Side-chain changes in an antibody Fv against a Lentzea pentapeptide repeat protein

The target is a pentapeptide repeat-containing protein from Lentzea, possibly a single domain of it.

Target sequence: MTLRGTRFSGRADFTGTRFGSDLDCSGVRFGGRAVFRRAWFAGAASFAGTWFRGREDFVEAAFGGESSFENTRFENTRFGHRVHAG

Starting Fv, with heavy (H:) and light (L:) chains each numbered sequentially: VH: QVQLVQSGGGVVQPRRSLRLSCAASGFTESTPQMHWVRQAPGKGLEWVAVIFLRRGRTYYADSVKGRFTVSRDNSKNTLYLQMNSLRAEDTSVYYCARVEFPFEPPEFLGFGLDTWGQGTLVTVSS VL: QPVLTQPPSASGSPGQRVTISCSGSSSYYGYTAMNWYQQLPGTAPKLLIYSNSNRPSGVPDRFSGSKSGTSASLAISGLQSEDEAVYYCAAKEIFRPNDLVFGGGTKLTVL

Computed backbone of the complex, before any changes:
């Protein structure tokens, strides 16, 4: 499943969602809250270059495959100000 | 029932190499990750490495990066840890462990290391 | 460097309730799942609690886990002599999400 480059203007809610294959969220812009609470990633999950303009939520998310947050932007994160994880 | 049976440990001098083996039996249909975790005598657990089995990607702790390599022989269902340029601080019991990711969780599943091998002692001694 | 901090030791008498804490050094641990492992003397670790509060099959219900913010807690009620072990919390590494991190371990003594 690929969402590469997609723009979400409002809340994006994936609570409890089961991603059975690879998820490509690279370069996605989340304008509102992006909720992956209890999401289940069976494959790889890329958030590389993703822009979280609203607050993100990965509480209890499960990553079965490799994940990436390389160069991910967080504007209103609960994680403090981490800009461009490396 | 899945079991992880380890072998290949021993006593070696610094700067030498060893290869550890972790043979799996009776895998279920989804084992996405295998890990190596070590424990120095009298110390706590230290994560060493992971292999993500679908794409074969590997990641390593900084303390071993460049010296250790994880590989897998799919035909034998066996995981290897190749340890090069060994140092005294690598002295540990080495465990292989797996993450099982069942396709239907009735409740939330953490990424727990749910099956562990018995451990293999590696002693690096001059 | 993200760290999971546990007290180095804990103790209790048979029948008592003991709590072992695990504190994350960064707000990142506010949303990561916390797992707990029991290591009996001379044995490999065993998964005790996964995803903050769930028990694998075969783990008695006197073991319970909880998490609030960046702090997690393992509770052992009805303490028994066979509970004497080292207990580790573990979570994903914050900045390297493919890595795991373990707490330093808590040695539980049953008096």
């Amino acid at each position: 499943m690929t969402l590469r480059g997609t723009r979400f203007s409002g809340r994006a809610d994936f609570t409890g969602t089961r991603f059975g294959s690879d998820l490509d969220c690279s370069g996605v812009r989340f304008g509102g809250r992006a909720v992956f609470r209890r999401a289940w990633f069976a494959g790889a999950a890329s958030f590389a270059g993703t822009w979280f303009r609203g607050r993100e939520d990965f509480v209890e998310a499960a990553f079965g495959g490799e994940s990436s947050f390389e160069n991910t932007r967080f504007e209103n994160t609960r994680f403090g100000h981490r800009v461009h994880a490396g | 029932q899945v079991q992880l049976v380890q072998s290949g440990g021993g006593v070696v001098q610094p700067r030498r190499s060893l290869r550890l083996s972790c043979a799996a039996s009776g895998f279920t249909e989804s084992t996405p990750q295998m890990h190596w975790v070590r424990q120095a005598p009298g110390k706590g657990l230290e994560w060493v490495a992971v292999i993500f089995l679908r794409r074969g990607r590997t990641y390593y702790a900084d303390s071993v990066k460049g010296r250790f390599t994880v590989s897998r022989d799919n035909s034998k269902n066996t995981l290897y840890l190749q340890m090069n340029s060994l140092r005294a601080e690598d002295t540990s019991v080495y465990y292989c462990a797996r993450v099982e990711f069942p396709f239907e969780p009735p409740e939330f599943l953490g990424f727990g290391l749910d099956t562990w091998g018995q451990g293999t002692l590696v002693t690096v001694s001059s | 460097q993200p760290v999971l901090t546990q007290p180095p030791s804990a103790s209790g008498s048979p029948g008592q309730r003991v709590t072992i804490s695990c504190s994350g050094s960064s707000s990142y641990y506010g949303y990561t799942a916390m797992n707990w492992y029991q290591q009996l003397p001379g044995t490999a670790p065993k998964l005790l609690i996964y995803s903050n509060s769930n028990r694998p099959s075969g783990v008695p219900d006197r073991f319970s886990g909880s998490k609030s913010g960046t702090s997690a807690s393992l509770a052992i009620s009805g303490l028994q002599s066979e509970d004497e072990a080292v207990y580790y919390c573990a979570a994903k590494e914050i900045f390297r999400p493919n890595d795991l991190v373990f707490g330093g371990g808590t040695k539980l003594t049953v008096l």

All structures and binding changes described here are computed predictions, not laboratory measurements.

The first step combines H:F52Y and H:Y59F in CDR-H2 with L:K92E in CDR-L3, and predicted binding is unchanged. H:Y52 still lies against target G65 and E66, and H:F59 against E66, suggesting that the rings matter more than a hydroxyl. L:E92 only grazes target F63, on which the lysine rests. The starting design remains the parent.

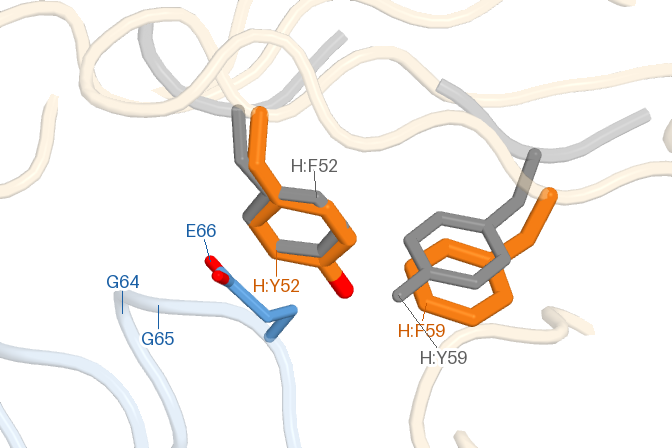
H:F52Y and H:Y59F beside target G64, G65 and E66, with old side chains gray, new ones orange and target residues blue. Dashes in these pictures mark polar contacts in a single prediction; the text counts only contacts that most of the models share.

Next, H:R54D (CDR-H2), H:F103E (CDR-H3) and L:P97S (CDR-L3) are together predicted to be tolerated, but are not retained. A salt bridge to target D22 becomes a like-charge encounter, the backbone hydrogen bond to R18 disappears, and L:S97 leaves F69. New hydrogen bonds from L:Y31 to E56 and from L:K92 to the G65 backbone may compensate.

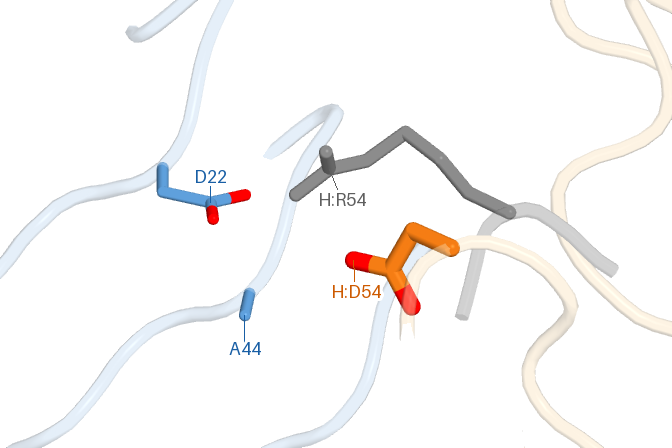
H:R54D with target D22 and A44.

With H:F101Y, H:F103Y and H:F111K, all in CDR-H3, the predicted effect is neutral and the parent stays. H:F101 spans target W40, F41, A42, A62 and G64, whereas the tyrosine keeps only W40. H:Y103 loses the bond to R18, and H:K111 leaves the A62–G64 stretch. The contacts do not explain why these losses cost so little.

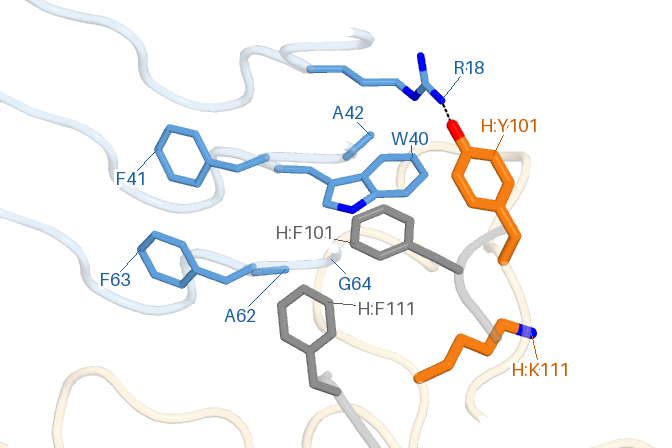
H:F101Y and H:F111K with target W40, A42, A62 and G64.

Pairing H:F52L with L:Y28F in CDR-L1 reduces predicted binding, and the pair is dropped. In the parent, H:F52 covers target G65 and E66 while L:Y28 meets F79. The variant cannot be placed reliably. Leucine may cover the exposed glycine backbone less well than a flat ring, although either change could be responsible.

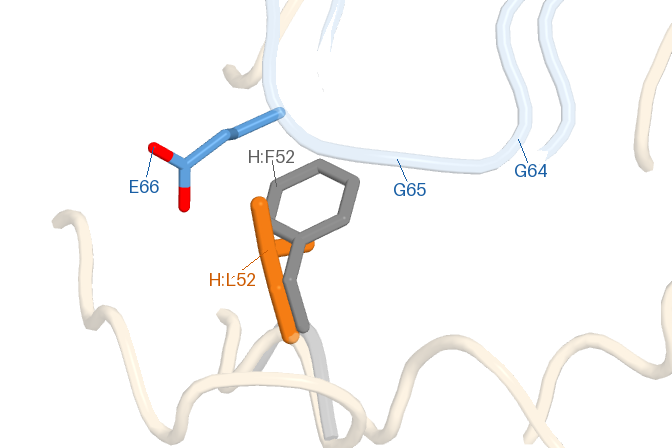
H:F52L with target G64, G65 and E66.

L:Y31E, in CDR-L1, is predicted to be tolerated and is not adopted. The tyrosine contacts target F58, V59 and F79 and shares a backbone hydrogen bond with E60. Glutamate keeps only F79 and brings its charge near E56, so the contacts look poorer than the outcome suggests.

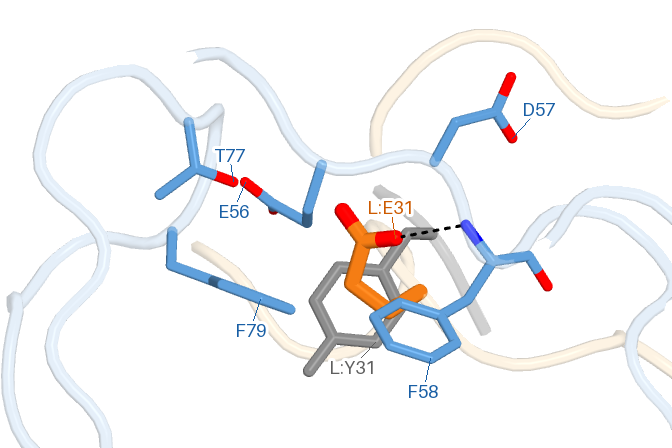
L:Y31E near target E56, F58 and F79, with the old binder superimposed on the new pose.

For H:F52R, H:F101Y and H:F103W together, the predicted effect is negative, and no dependable binding mode emerges. The parent, which is kept, uses these positions to reach target G65 and E66, the W40 patch and R18. Since H:F101Y was accommodated earlier, suspicion falls more on losing the H:F52 ring or adding tryptophan's bulk.

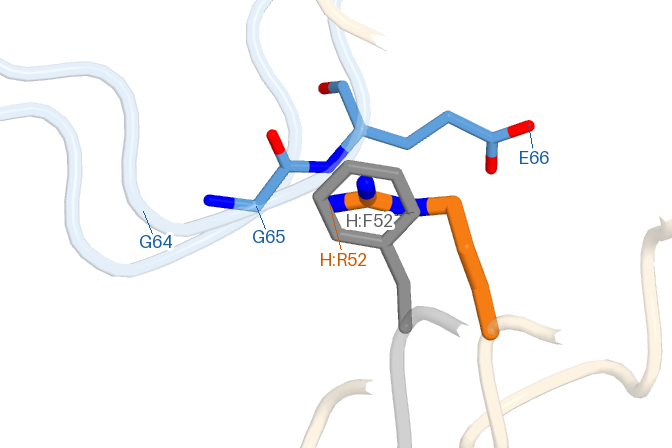
H:F52R with target G64, G65 and E66.

L:Y28W on its own leaves predicted binding unchanged. The larger ring lies against target R82 instead of F79, apparently trading one contact for another, and the parent stands.

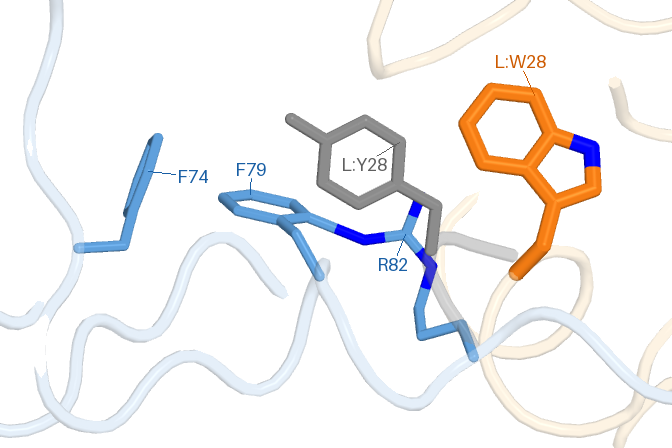
L:Y28W with target F74, F79 and R82.

The same L:Y28W, joined by H:L109R in CDR-H3, is predicted to be advantageous. The tryptophan now reaches both target F74 and F79, an aromatic surface suited to a broad ring. Because it brings no gain alone, the arginine appears to contribute, yet H:R109 merely brushes A62, as leucine does, so its role is unexplained. This variant becomes the parent.

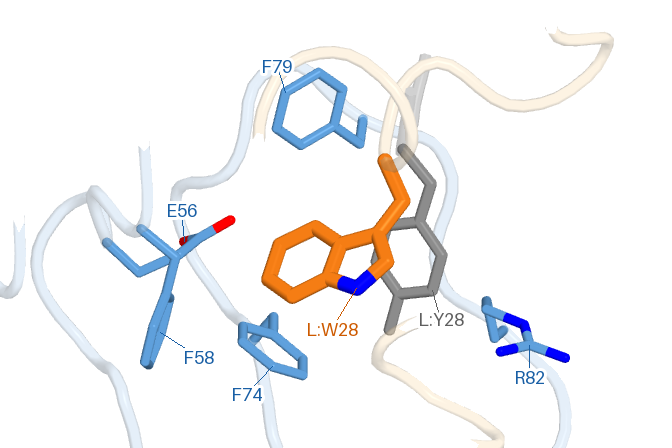
L:Y28W with target F74, F79 and R82.

H:Q33E in CDR-H1 and L:F95W in CDR-L3 strongly reduce predicted binding and are discarded. The variant's placement is uncertain. In the parent, H:Q33 hydrogen-bonds to the backbone of target G64, while L:F95 skims R82 and A85. Glutamate lacks the amide's hydrogen-bond donor, a plausible cause, although the tryptophan may also fit poorly.

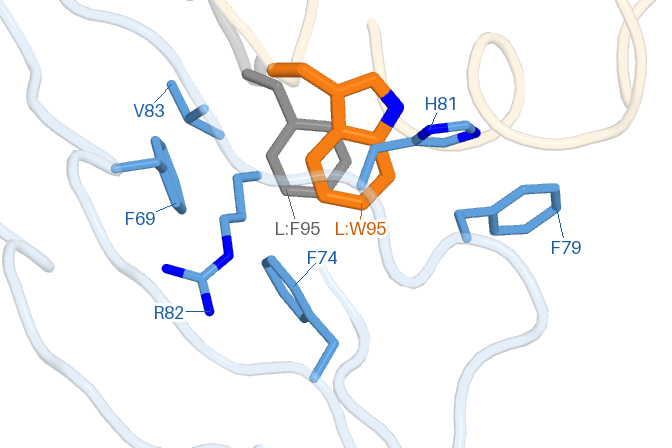
L:F95W with target F69, F74, R82 and V83.

The predicted effect of L:N98H, in CDR-L3, is neutral. Histidine preserves asparagine's hydrogen bond to the target S67 backbone but gives up contact with E66, suggesting that either polar side chain can serve. The parent keeps asparagine.

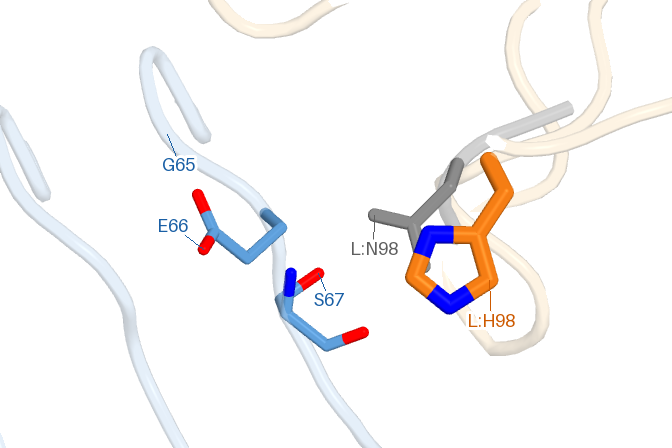
L:N98H with target G65, E66 and S67.

Combining H:Q33N, H:F101Y and L:N98H is predicted to be damaging, leaves the complex poorly defined and does not replace the parent. The original residues contact target G64, the W40 patch and S67. The latter two changes have each appeared without penalty, so the likeliest reading is that asparagine is too short to reproduce glutamine's bond to G64.

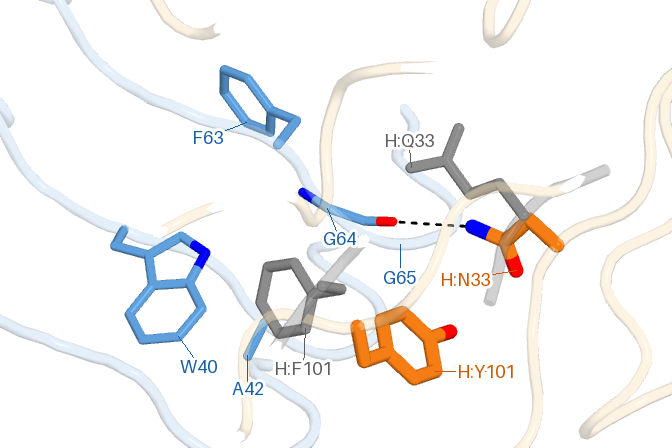
H:F101Y and H:Q33N with target W40, A42, F63 and G64.

With H:F111M alone, predicted binding is improved. Phenylalanine contacts target W40, A62 and F63; methionine keeps A62 and F63 and exchanges W40 for G64, while H:F103 settles against R18. A flexible nonpolar chain may follow this stretch better than a rigid ring or the charged lysine tried earlier. The change is carried forward.

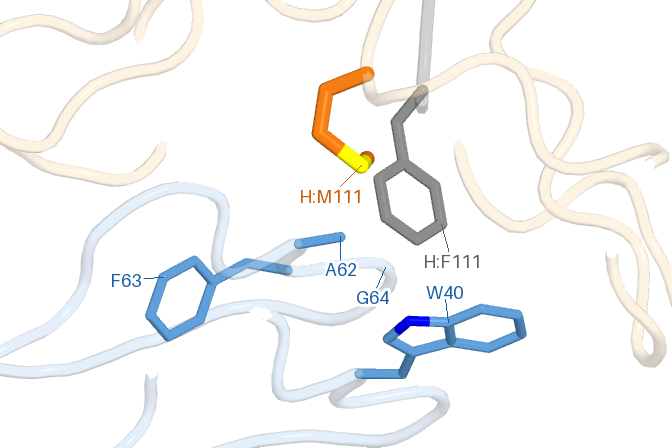
H:F111M with target W40, A62, F63 and G64.

A step comprising H:F52R and the CDR-L1 changes L:S27V and L:W28S has a strongly negative predicted effect and is set aside. No trustworthy structure results. It removes both the ring over target G65 and E66 and the ring against F74 and F79, and alters the serine beside F79, so the loss cannot be assigned to one site.

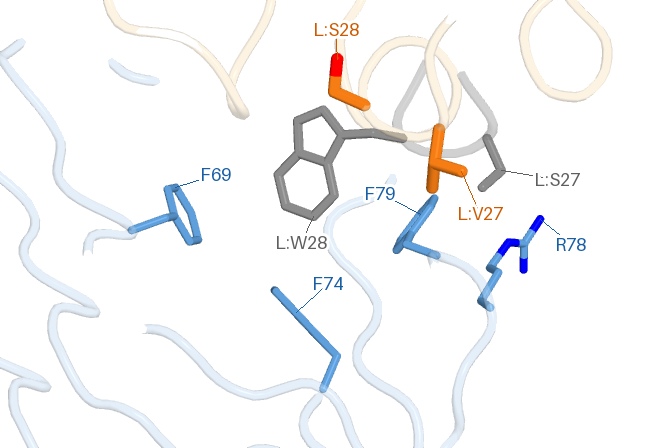
L:S27V and L:W28S near target F74 and F79, with the variant superimposed on the earlier design's pose.

H:F52N by itself is predicted to be severely damaging, and the parent is retained. The Fv no longer finds a well-defined position on the target. This single change shows the importance of H:F52: a small polar amide presumably cannot replace an aromatic face over G65 and E66.

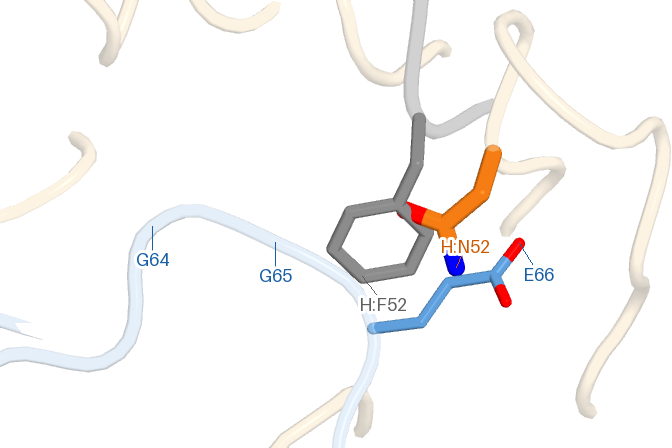
H:F52N with target G64, G65 and E66.

H:R57K, in CDR-H2, leaves predicted binding unchanged. Both residues lie along target E66, consistent with either long, basic side chain suiting this acidic neighbor. Arginine stays in the parent.

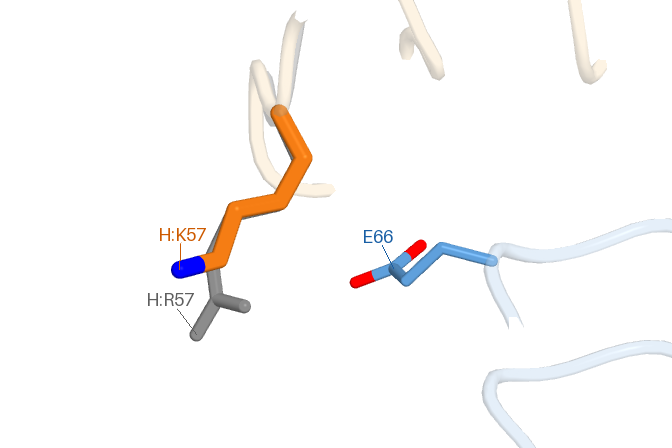
H:R57K with target E66.

When H:F52V, H:Y59R and L:S27K are introduced together, predicted binding is sharply reduced, and none is kept. The parent's contacts with target G65, E66 and F79 have no reliable counterpart in the variant. Losing the H:F52 ring could suffice, so little can be concluded about the other changes.

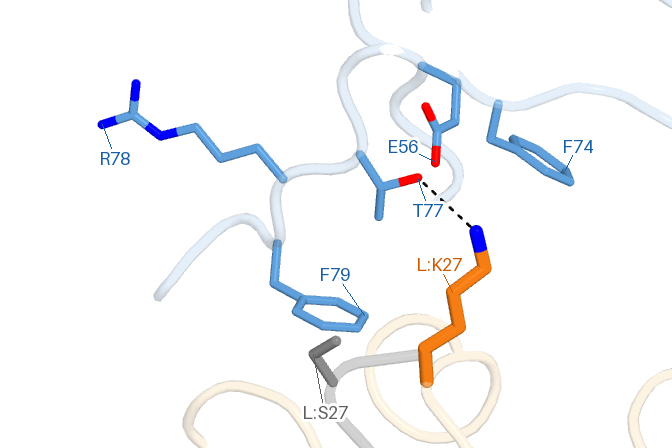
L:S27K with target E56, F74 and F79.

The CDR-L3 changes L:K92R, L:F95Y and L:P97S are predicted to be highly advantageous and are all adopted. Where lysine only grazes target F63, L:R92 hydrogen-bonds to the backbone of F63 and G65, as its branched guanidinium group allows. L:Y95 contacts F69, F74 and V83, replacing a faint touch on H84. L:S97 gives up proline's contact with F69, while L:I94 meets F63 and both it and L:N98 gain hydrogen bonds to S67. Removing proline may let the loop resettle, but L:P97S brought no gain in an earlier combination, and the credit cannot be divided.

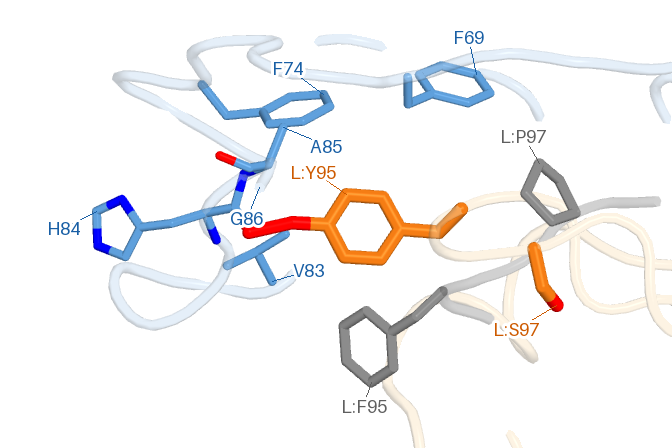
L:F95Y and L:P97S near target F69, F74, V83 and H84, with the old binder superimposed on the new pose.

This last variant is the best overall, carrying H:L109R, H:F111M, L:Y28W, L:K92R, L:F95Y and L:P97S. Its predicted binding is much improved over the start, although the modelled interface is only moderately confident.

Final sequence: VH: QVQLVQSGGGVVQPRRSLRLSCAASGFTESTPQMHWVRQAPGKGLEWVAVIFLRRGRTYYADSVKGRFTVSRDNSKNTLYLQMNSLRAEDTSVYYCARVEFPFEPPEFRGMGLDTWGQGTLVTVSS VL: QPVLTQPPSASGSPGQRVTISCSGSSSWYGYTAMNWYQQLPGTAPKLLIYSNSNRPSGVPDRFSGSKSGTSASLAISGLQSEDEAVYYCAAREIYRSNDLVFGGGTKLTVL

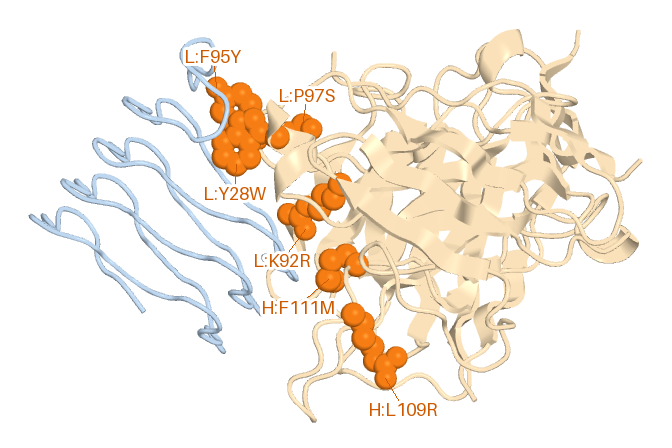
The final complex, with the target pale blue, the binder pale orange and side chains that differ from the start as orange spheres.

The predictions favor a binder that engages the target's F63–S67 stretch with both rings and hydrogen bonds. The clearest requirement is an aromatic residue at H:52, over G65 and E66. Glutamine at H:33, arginine at L:92 and asparagine or histidine at L:98 supply bonds to the backbone there. The nonpolar surface of F69, F74 and V83 suits large rings, here L:W28 and L:Y95. Methionine is preferred at H:111, and arginine at H:109 appears helpful alongside L:W28. H:F101 covers the W40 patch, L:Y31 covers E56–V59, and basic CDR-H2 residues complement D22 and E66, although these contacts seem more forgiving.

Above all, the predictions argue against a nonaromatic residue at H:52. With less certainty, because those changes come only in combinations, they also discourage shortening or charging H:Q33 and removing the ring at L:28.